# Shaping a nanobody against a ParE-like toxin domain

Let's begin with a phenylalanine. It sits on a helix of our target, a ParE-like toxin domain-containing protein, where loops of the starting nanobody converge on it. The structures and binding effects we discuss all come from computation, and none is an experimental finding.

Here is the target: MHPRLSVICSAPLSVCTRALAALKCFARGQRNFSRVKPHAYLVIRIGRRWRLLSKNGGQQWRLMTHETYNQEYRK

And here is the starting nanobody: EVQLVESGGGLVQPGGSLRLSCAASGFTFSDSVMSWVRQAPGKGLEWVATILSDGLFIDYVDSVKGRFTISRDNAKKSLYLQMNSLRAEDTAVYYCAKRNVDGPGFGSRGQGTLVTVSS

Backbone model:
């Protein structure tokens, strides 16, 4: 019962595949994330150029470029 | 304070079905990652399934895929586990868990509900 990340993902396929794998680890209870100030949002790094960001404690995740993430984590 | 109350457990024959429920209070249910975990007699906790609030991700431990279905009703602050095709290995106390992302494991859980699968 896995969501189709590729349906909602605009990133390269290899990045979407890695992002899906990271979300599976998170769902299974692993602490594969960091918190980022000032709002203590959850972040999972996907290589150097991509980030998964959750502004609501892991309930929703957005995959974005590092540049977009630098704009979003402060909002 | 976080309160989680599991129900719906019981004795069932192999191949049977049960539907577990979890009533939640004391936190914003719709903002929480929710899981079912179980503990067989004399064993440690085993993760069973997790559901995120927006429906983008539901995942199950491999041994229950195709047999168990996790669901939630945010308006009723309730979490569910439909268990079909039950096997003796599914015998355990089942716990509803609110994920605490800052701590180890699966965070707060209730008292559990016992599921026994036996002939």
């Amino acid at each position: 019962m896995h969501p189709r990340l590729s349906v909602i993902c605009s990133a390269p396929l290899s990045v979407c595949t890695r992002a899906l794998a990271a979300l599976k680890c998170f769902a299974r209870g692993q602490r594969n994330f960091s918190r980022v100030k000032p709002h203590a949002y959850l972040v999972i790094r996907i290589g150097r150029r991509w980030r998964l960001l959750s502004k609501n404690g892991g309930q929703q995740w957005r995959l974005m470029t590092h540049e977009t993430y630098n704009q979003e984590y402060r909002k | 304070e976080v309160q989680l109350v599991e129900s719906g457990g019981g004795l069932v024959q192999p191949g049977g079905s049960l539907r577990l429920s979890c009533a939640a209070s004391g936190f914003t249910f719709s903002d929480s990652v929710m899981s079912w975990v179980r503990q067989a007699p004399g064993k440690g906790l085993e993760w069973v399934a997790t559901i995120l609030s927006d429906g983008l991700f539901i995942d199950y431990v491999d041994s229950v895929k195709g047999r168990f279905t996790i669901s939630r009703d945010n308006a009723k602050k309730s979490l569910y586990l439909q268990m079909n095709s039950l096997r003796a290995e599914d015998t355990a106390v089942y716990y509803c868990a609110k994920r605490n992302v800052d701590g180890p494991g699966f965070g707060s859980r209730g008292q559990g509900t016992l599921v026994t699968v036996s002939s």

Numbering is sequential along each chain, with no antibody scheme. Our phenylalanine is target F26, touched by binder V33, R99 and V101. Nearby, CDR1 and CDR2 hydrogen-bond to target Q59, on a loop. Each variant is made from, and compared with, the best design so far, which we call the reference.

## F57→D

With F57→D in CDR2, predicted binding is reduced. The binder's phenylalanine rests against target P3 and the helix residues L20, L23 and K24. The variant cannot be placed reliably, but a short, charged side chain is probably a poor substitute on this largely nonpolar patch.

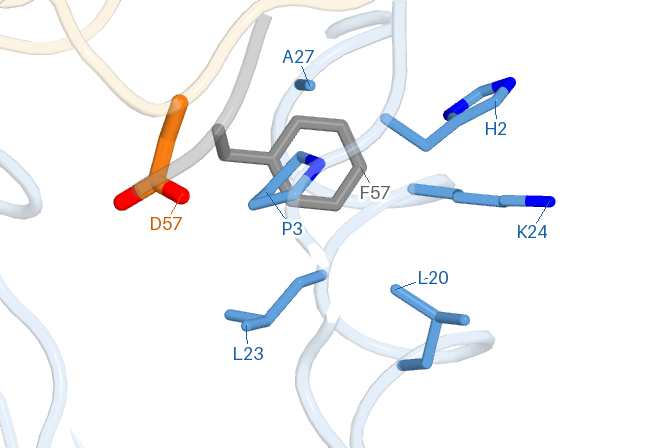
F57→D overlaid on the reference pose near target L20, L23 and K24, with the old side chain gray, the new one orange and target residues blue. Only one of the repeated predictions is pictured each time, with dashes for its possible hydrogen bonds; the text follows the consensus of the predictions, so the two can differ.

## D31→T and T50→V

Pairing D31→T in CDR1 with T50→V in CDR2 gives a predicted loss. D31 only grazes the target, whereas T50 hydrogen-bonds to the backbone of target A27. Valine lacks the necessary hydroxyl, a plausible cause, although the new pose is uncertain and neither mutation is tested alone.

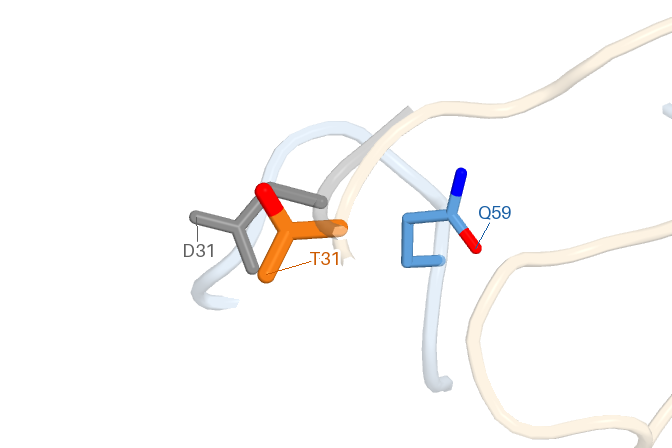
D31→T overlaid on the reference pose beside target Q59.

## L52→I, L56→W and V101→L

The variant carrying L52→I, L56→W and V101→L is predicted to bind better. In CDR2, both leucines hardly reach the target. Now I52 meets target F26 and Q59, and W56 lies against target R4, L23 and W61. In CDR3, L101 retains target F26, F33 and L42 and adds G57, though a backbone hydrogen bond to target R31 disappears.

Fuller packing is the likely benefit, but we cannot divide the credit. All three mutations enter the reference.

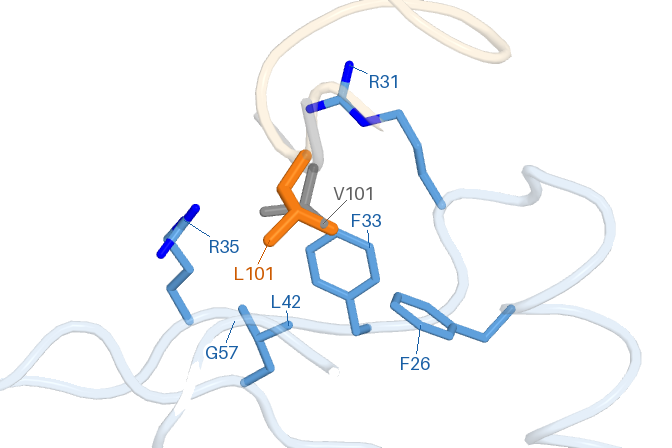
V101→L among target F26, F33, L42 and G57.

## R99→E

R99→E in CDR3 is predicted to be severely damaging. The arginine lies against target F26 and G29 and hydrogen-bonds to the backbone of F26 and Q30. Glutamate cannot donate such bonds to carbonyl oxygens, which may be why no convincing complex emerges.

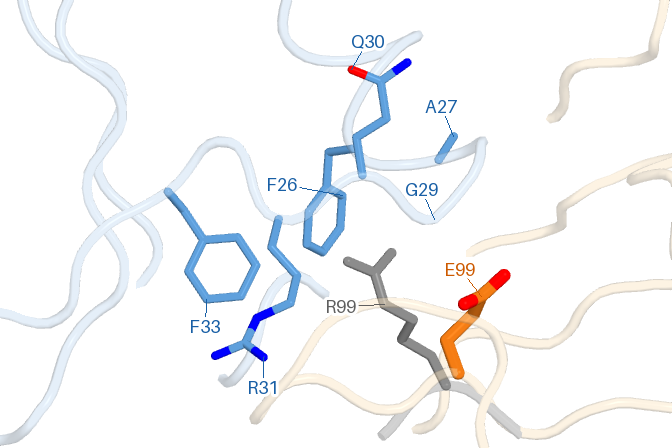
R99→E overlaid on the reference pose near target F26, G29 and Q30.

## L101→I

L101→I is inferior by the score. Isoleucine touches the same target residues as leucine and makes a backbone hydrogen bond to target R31, while binder W56 picks up target L5. These contacts do not explain the result. Leucine stays.

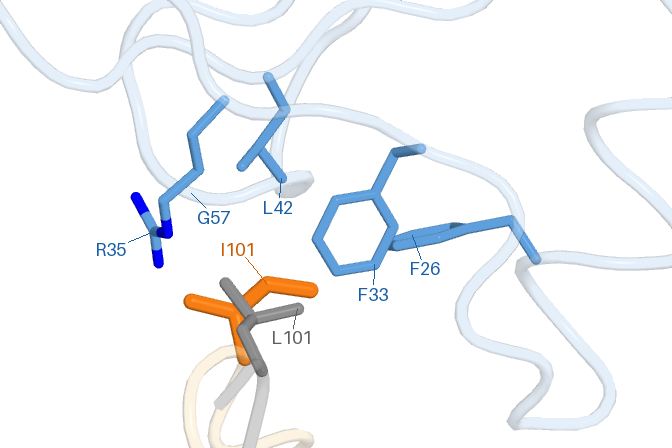
L101→I among target F26, F33, L42 and G57.

## I52→F, W56→S and N100→S

Take I52→F, W56→S and N100→S together, and predicted binding is reduced. F52 keeps isoleucine's partners, and binder position 100 has no stable contact either way. S56, however, merely brushes target R4, where tryptophan covers R4, L23 and W61. Binder F57 also loses target L20. The missing indole ring is our main suspect.

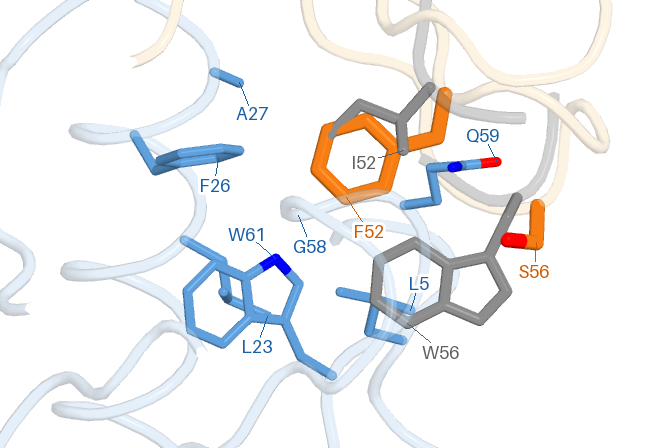
W56→S and I52→F near target L23, F26, Q59 and W61.

## S53→G and I58→T

S53→G and I58→T, both in CDR2, bring a large predicted gain. Glycine gives up serine's side-chain hydrogen bonds to target Q59 while keeping the backbone bond, and T58 lets go of target H2.

So why the gain? Look at the neighbors: binder S30 replaces D31 in bonding to target Q59, V33 gains contact with target F26, and W56 reaches target H2. Perhaps glycine's freer backbone lets the loops settle, though T58 may contribute. Both mutations are carried forward.

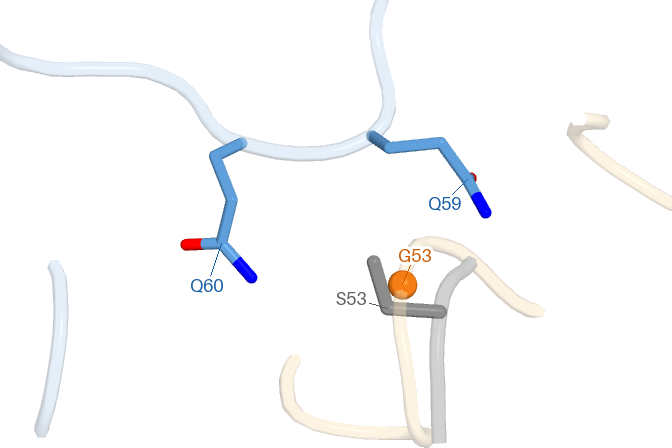
S53→G beside target Q59 and Q60.

## G53→S, W56→S and N100→S

With G53→S, W56→S and N100→S, the nanobody is predicted to bind far worse. Reference W56 touches target H2, R4, L23, Q60 and W61 and hydrogen-bonds to the backbone of Q59. Serine could hardly span that surface, and losing G53 may add to the cost. Without a dependable pose, this remains inference.

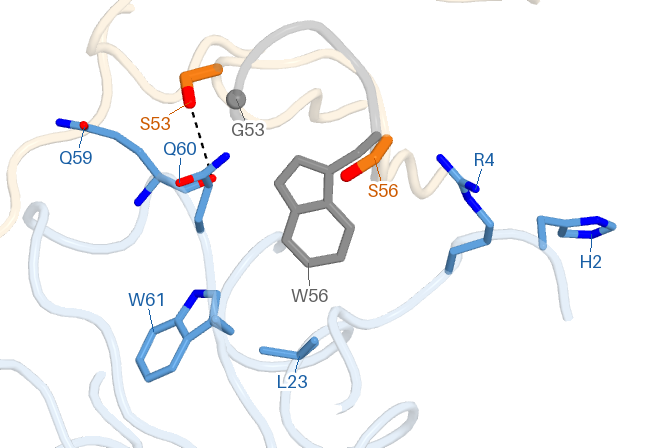
W56→S and G53→S near target R4, L23, Q59 and W61.

## G53→D, F57→M and L101→V

A large predicted loss follows G53→D, F57→M and L101→V. D53 adds a hydrogen bond to target Q60, but M57 loses target H2 and L20, and V101 loses target G57. Binder S30 and S32 also release target Q59, and W56 leaves target L23. The damage appears spread across the interface.

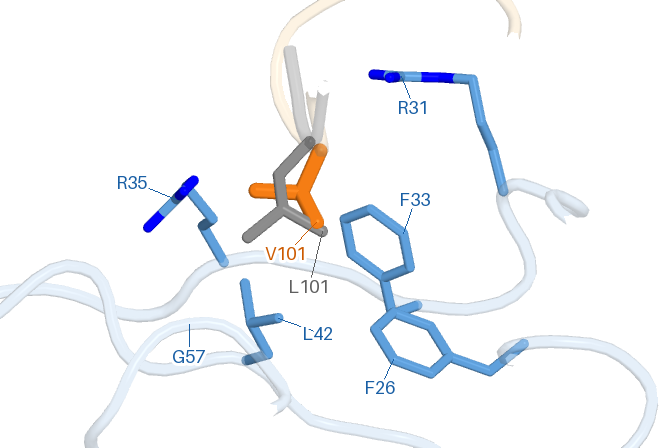
L101→V among target F26, F33, L42 and G57.

## G53→S, W56→D and N100→S

The combination of G53→S, W56→D and N100→S is far inferior by the score. D56 forms a salt bridge with target R4, but binder D54 loses its own bridge to that arginine, and most of tryptophan's packing vanishes. S53 bonds more extensively to target Q59, while binder S30 lets go. The new polar contacts apparently cannot make up the difference.

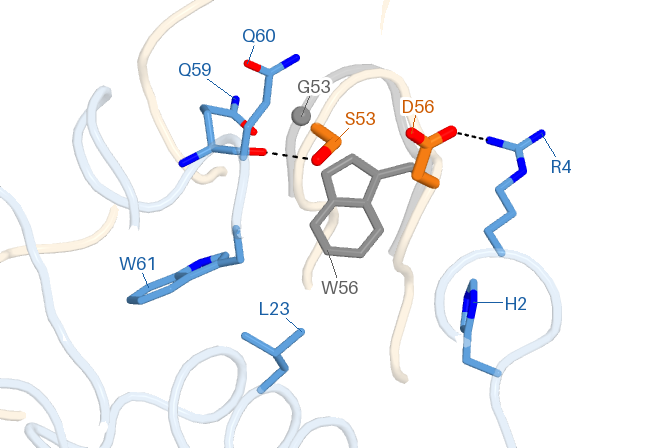
W56→D and G53→S near target R4, Q59, Q60 and W61.

## D31→W and F106→D

D31→W with F106→D is predicted to be damaging. Even as tryptophan, binder position 31 only skims the surface. In CDR3, F106 rests on target R28 and G29, whereas aspartate finds no lasting partner despite the nearby arginine. Lost packing seems the likelier cause.

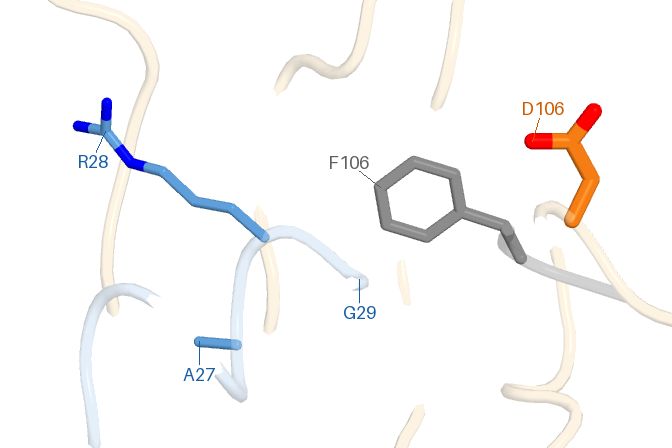
F106→D beside target A27, R28 and G29.

## G53→M, R99→L and L101→R

Predicted binding is sharply reduced by G53→M, R99→L and L101→R. With no trustworthy pose, we reason from the reference. Leucine cannot reproduce R99's hydrogen bonds, arginine brings charge toward the nonpolar target residues F26, F33 and L42, and methionine adds bulk beside target Q59. Any of these could hurt.

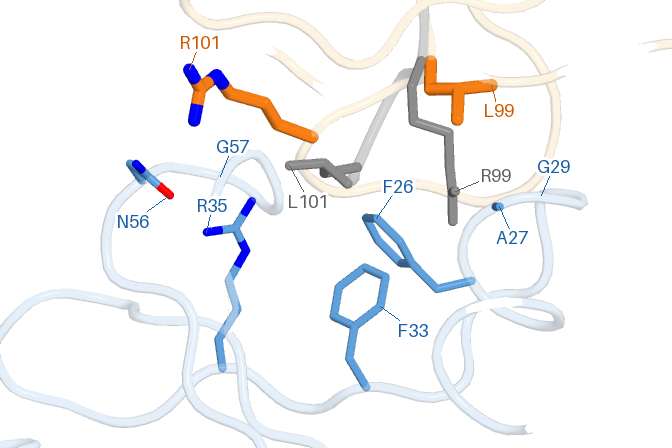
L101→R and R99→L overlaid on the reference pose near target F26, G29, F33 and R35.

## S30→H

S30→H in CDR1 leaves predicted binding essentially unchanged. Either residue bonds to target Q59 through its own backbone, so the side chain probably matters little. We keep the existing reference.

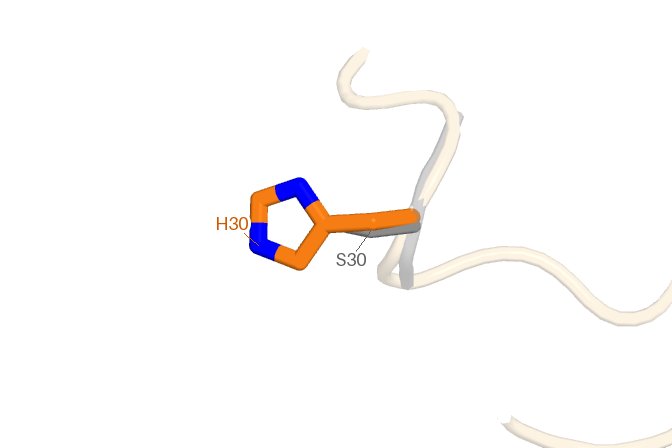
S30→H, with no target residue close enough to be drawn.

## S30→H and S32→T

S30→H plus S32→T is predicted to be tolerated, with no clear change. Both CDR1 positions retain their backbone hydrogen bonds to target Q59, again suggesting some freedom in the side chains. The reference stays as it is.

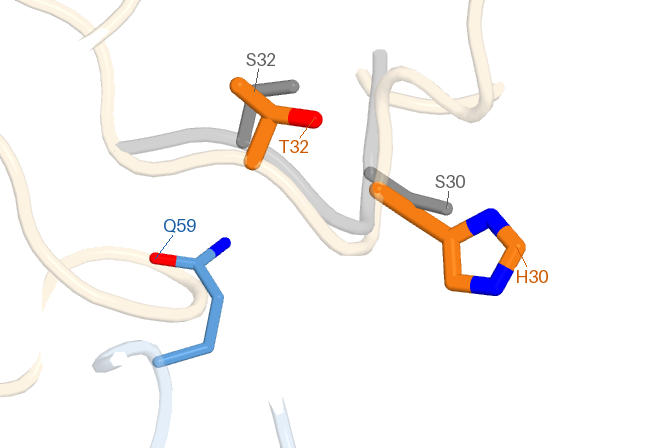
S30→H and S32→T near target Q59.

## T28→S, S30→H and G107→S

Together, T28→S, S30→H and G107→S are predicted to be advantageous. Binder positions 28 and 107 have no persistent target contact before or after, and H30 keeps the bond to target Q59.

The contacts shift elsewhere. Binder L101 gains a backbone bond to target R35 but loses F33, P104 meets target R31, and W56 leaves target H2. This exchange offers no clear explanation, and the effect may be indirect. All three mutations join the reference.

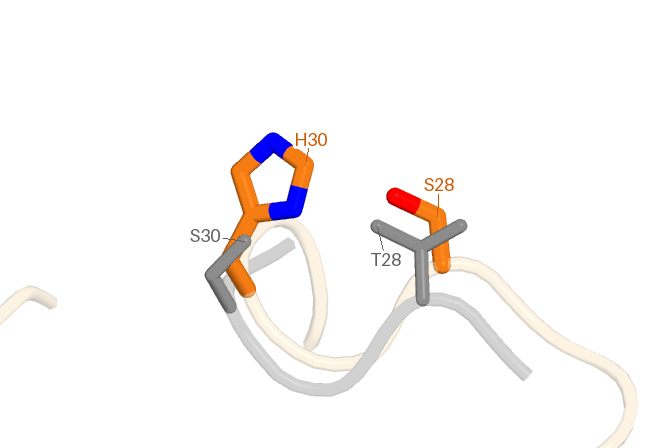
S30→H and T28→S, with no target residue near enough to be shown.

## I52→R, W56→N and L101→W

For I52→R, W56→N and L101→W, we see a large predicted loss. Reference I52 and L101 both touch target F26, while W56 covers target R4, L23, Q60 and W61. The variant's placement is uncertain, but added charge, lost aromatic surface and crowding are all possible causes.

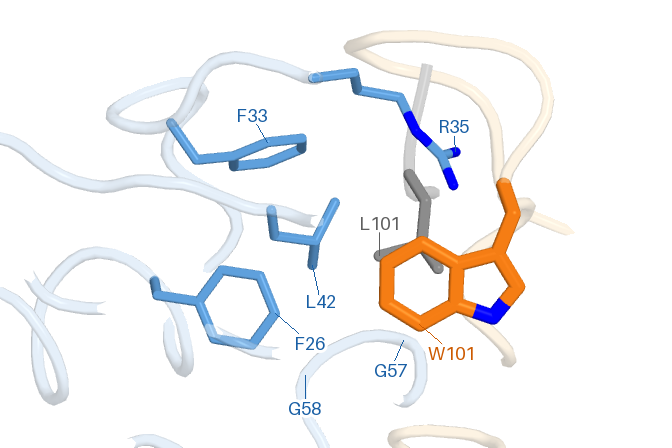
L101→W overlaid on the reference pose near target F26, F33 and L42.

## G105→S

With G105→S alone, in CDR3, predicted binding is improved. Glycine bonds to target G29 backbone to backbone; serine uses its hydroxyl instead and also nestles against G29. Binder L101 regains target F33 and L42, and G103 bonds to target R31, while the contacts of L101 with target R35 and of P104 with target R31 disappear.

The serine may help seat the whole loop. This variant becomes the reference.

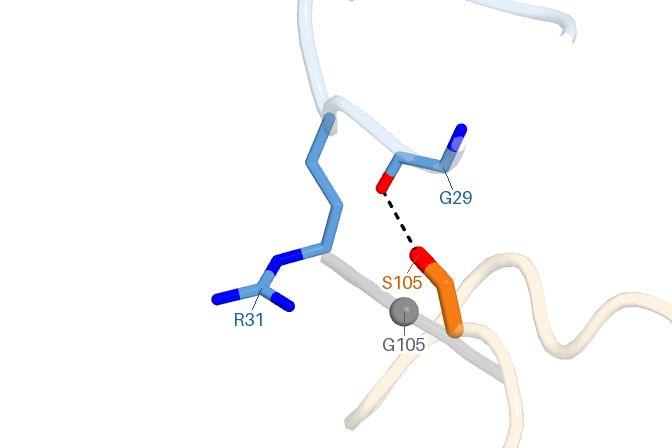
G105→S beside target G29 and R31.

## H30→S, W56→A and S105→G

The variant with H30→S, W56→A and S105→G is predicted to bind much worse. A56 touches target R4 but lacks tryptophan's contacts with Q59, Q60 and W61. G105 returns to its backbone bond, L101 loses target F33 and L42, and binder W47 loses packing against target A27. Position 30 keeps its bond and is neutral when changed alone earlier, so suspicion falls on the other two mutations.

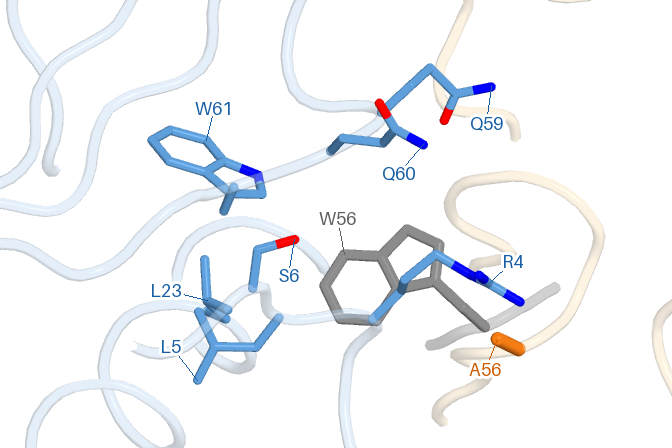
W56→A near target R4, Q59, Q60 and W61.

## The resulting design and what the target favors

The best design overall carries T28→S, S30→H, L52→I, S53→G, L56→W, I58→T, V101→L, G105→S and G107→S. It is predicted to bind far better than the start, with a confidently modelled interface.

Its sequence is: EVQLVESGGGLVQPGGSLRLSCAASGFSFHDSVMSWVRQAPGKGLEWVATIIGDGWFTDYVDSVKGRFTISRDNAKKSLYLQMNSLRAEDTAVYYCAKRNLDGPSFSSRGQGTLVTVSS

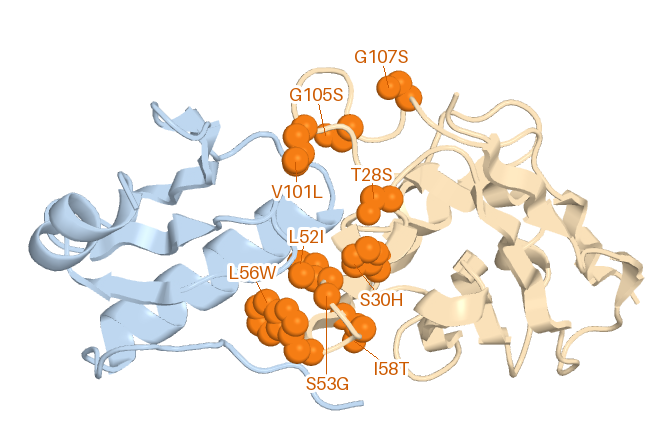
The whole final complex, with the target pale blue, the binder pale orange and side chains that differ from the start as orange spheres.

Let's return to target F26. Around it, the predictions favor medium-sized nonpolar side chains: binder V33, I52 and L101, with leucine preferred over isoleucine at 101. They also favor aromatic rings, with W56 against target Q60 and W61, F57 along the helix at target L20, L23 and K24, and F106 on target R28 and G29. Several of these preferences rest on combined mutations.

The target's exposed backbone from F26 to Q30 appears to want hydrogen-bond donors, supplied by binder W47, T50, R99 and S105. Target Q59 pairs with the binder's backbone at positions 30, 32 and 53. The first two tolerate the substitutions tried, while the best designs have glycine at 53.

Finally, the predictions argue against shrinking binder W56, introducing charge at 52 or 101, or putting acidic residues at 57, 99 or 106. Binder D59 and D102 do form salt bridges with target K24 and R35, but the favored designs keep such charges alongside their nonpolar packing and their hydrogen bonds to the target's backbone.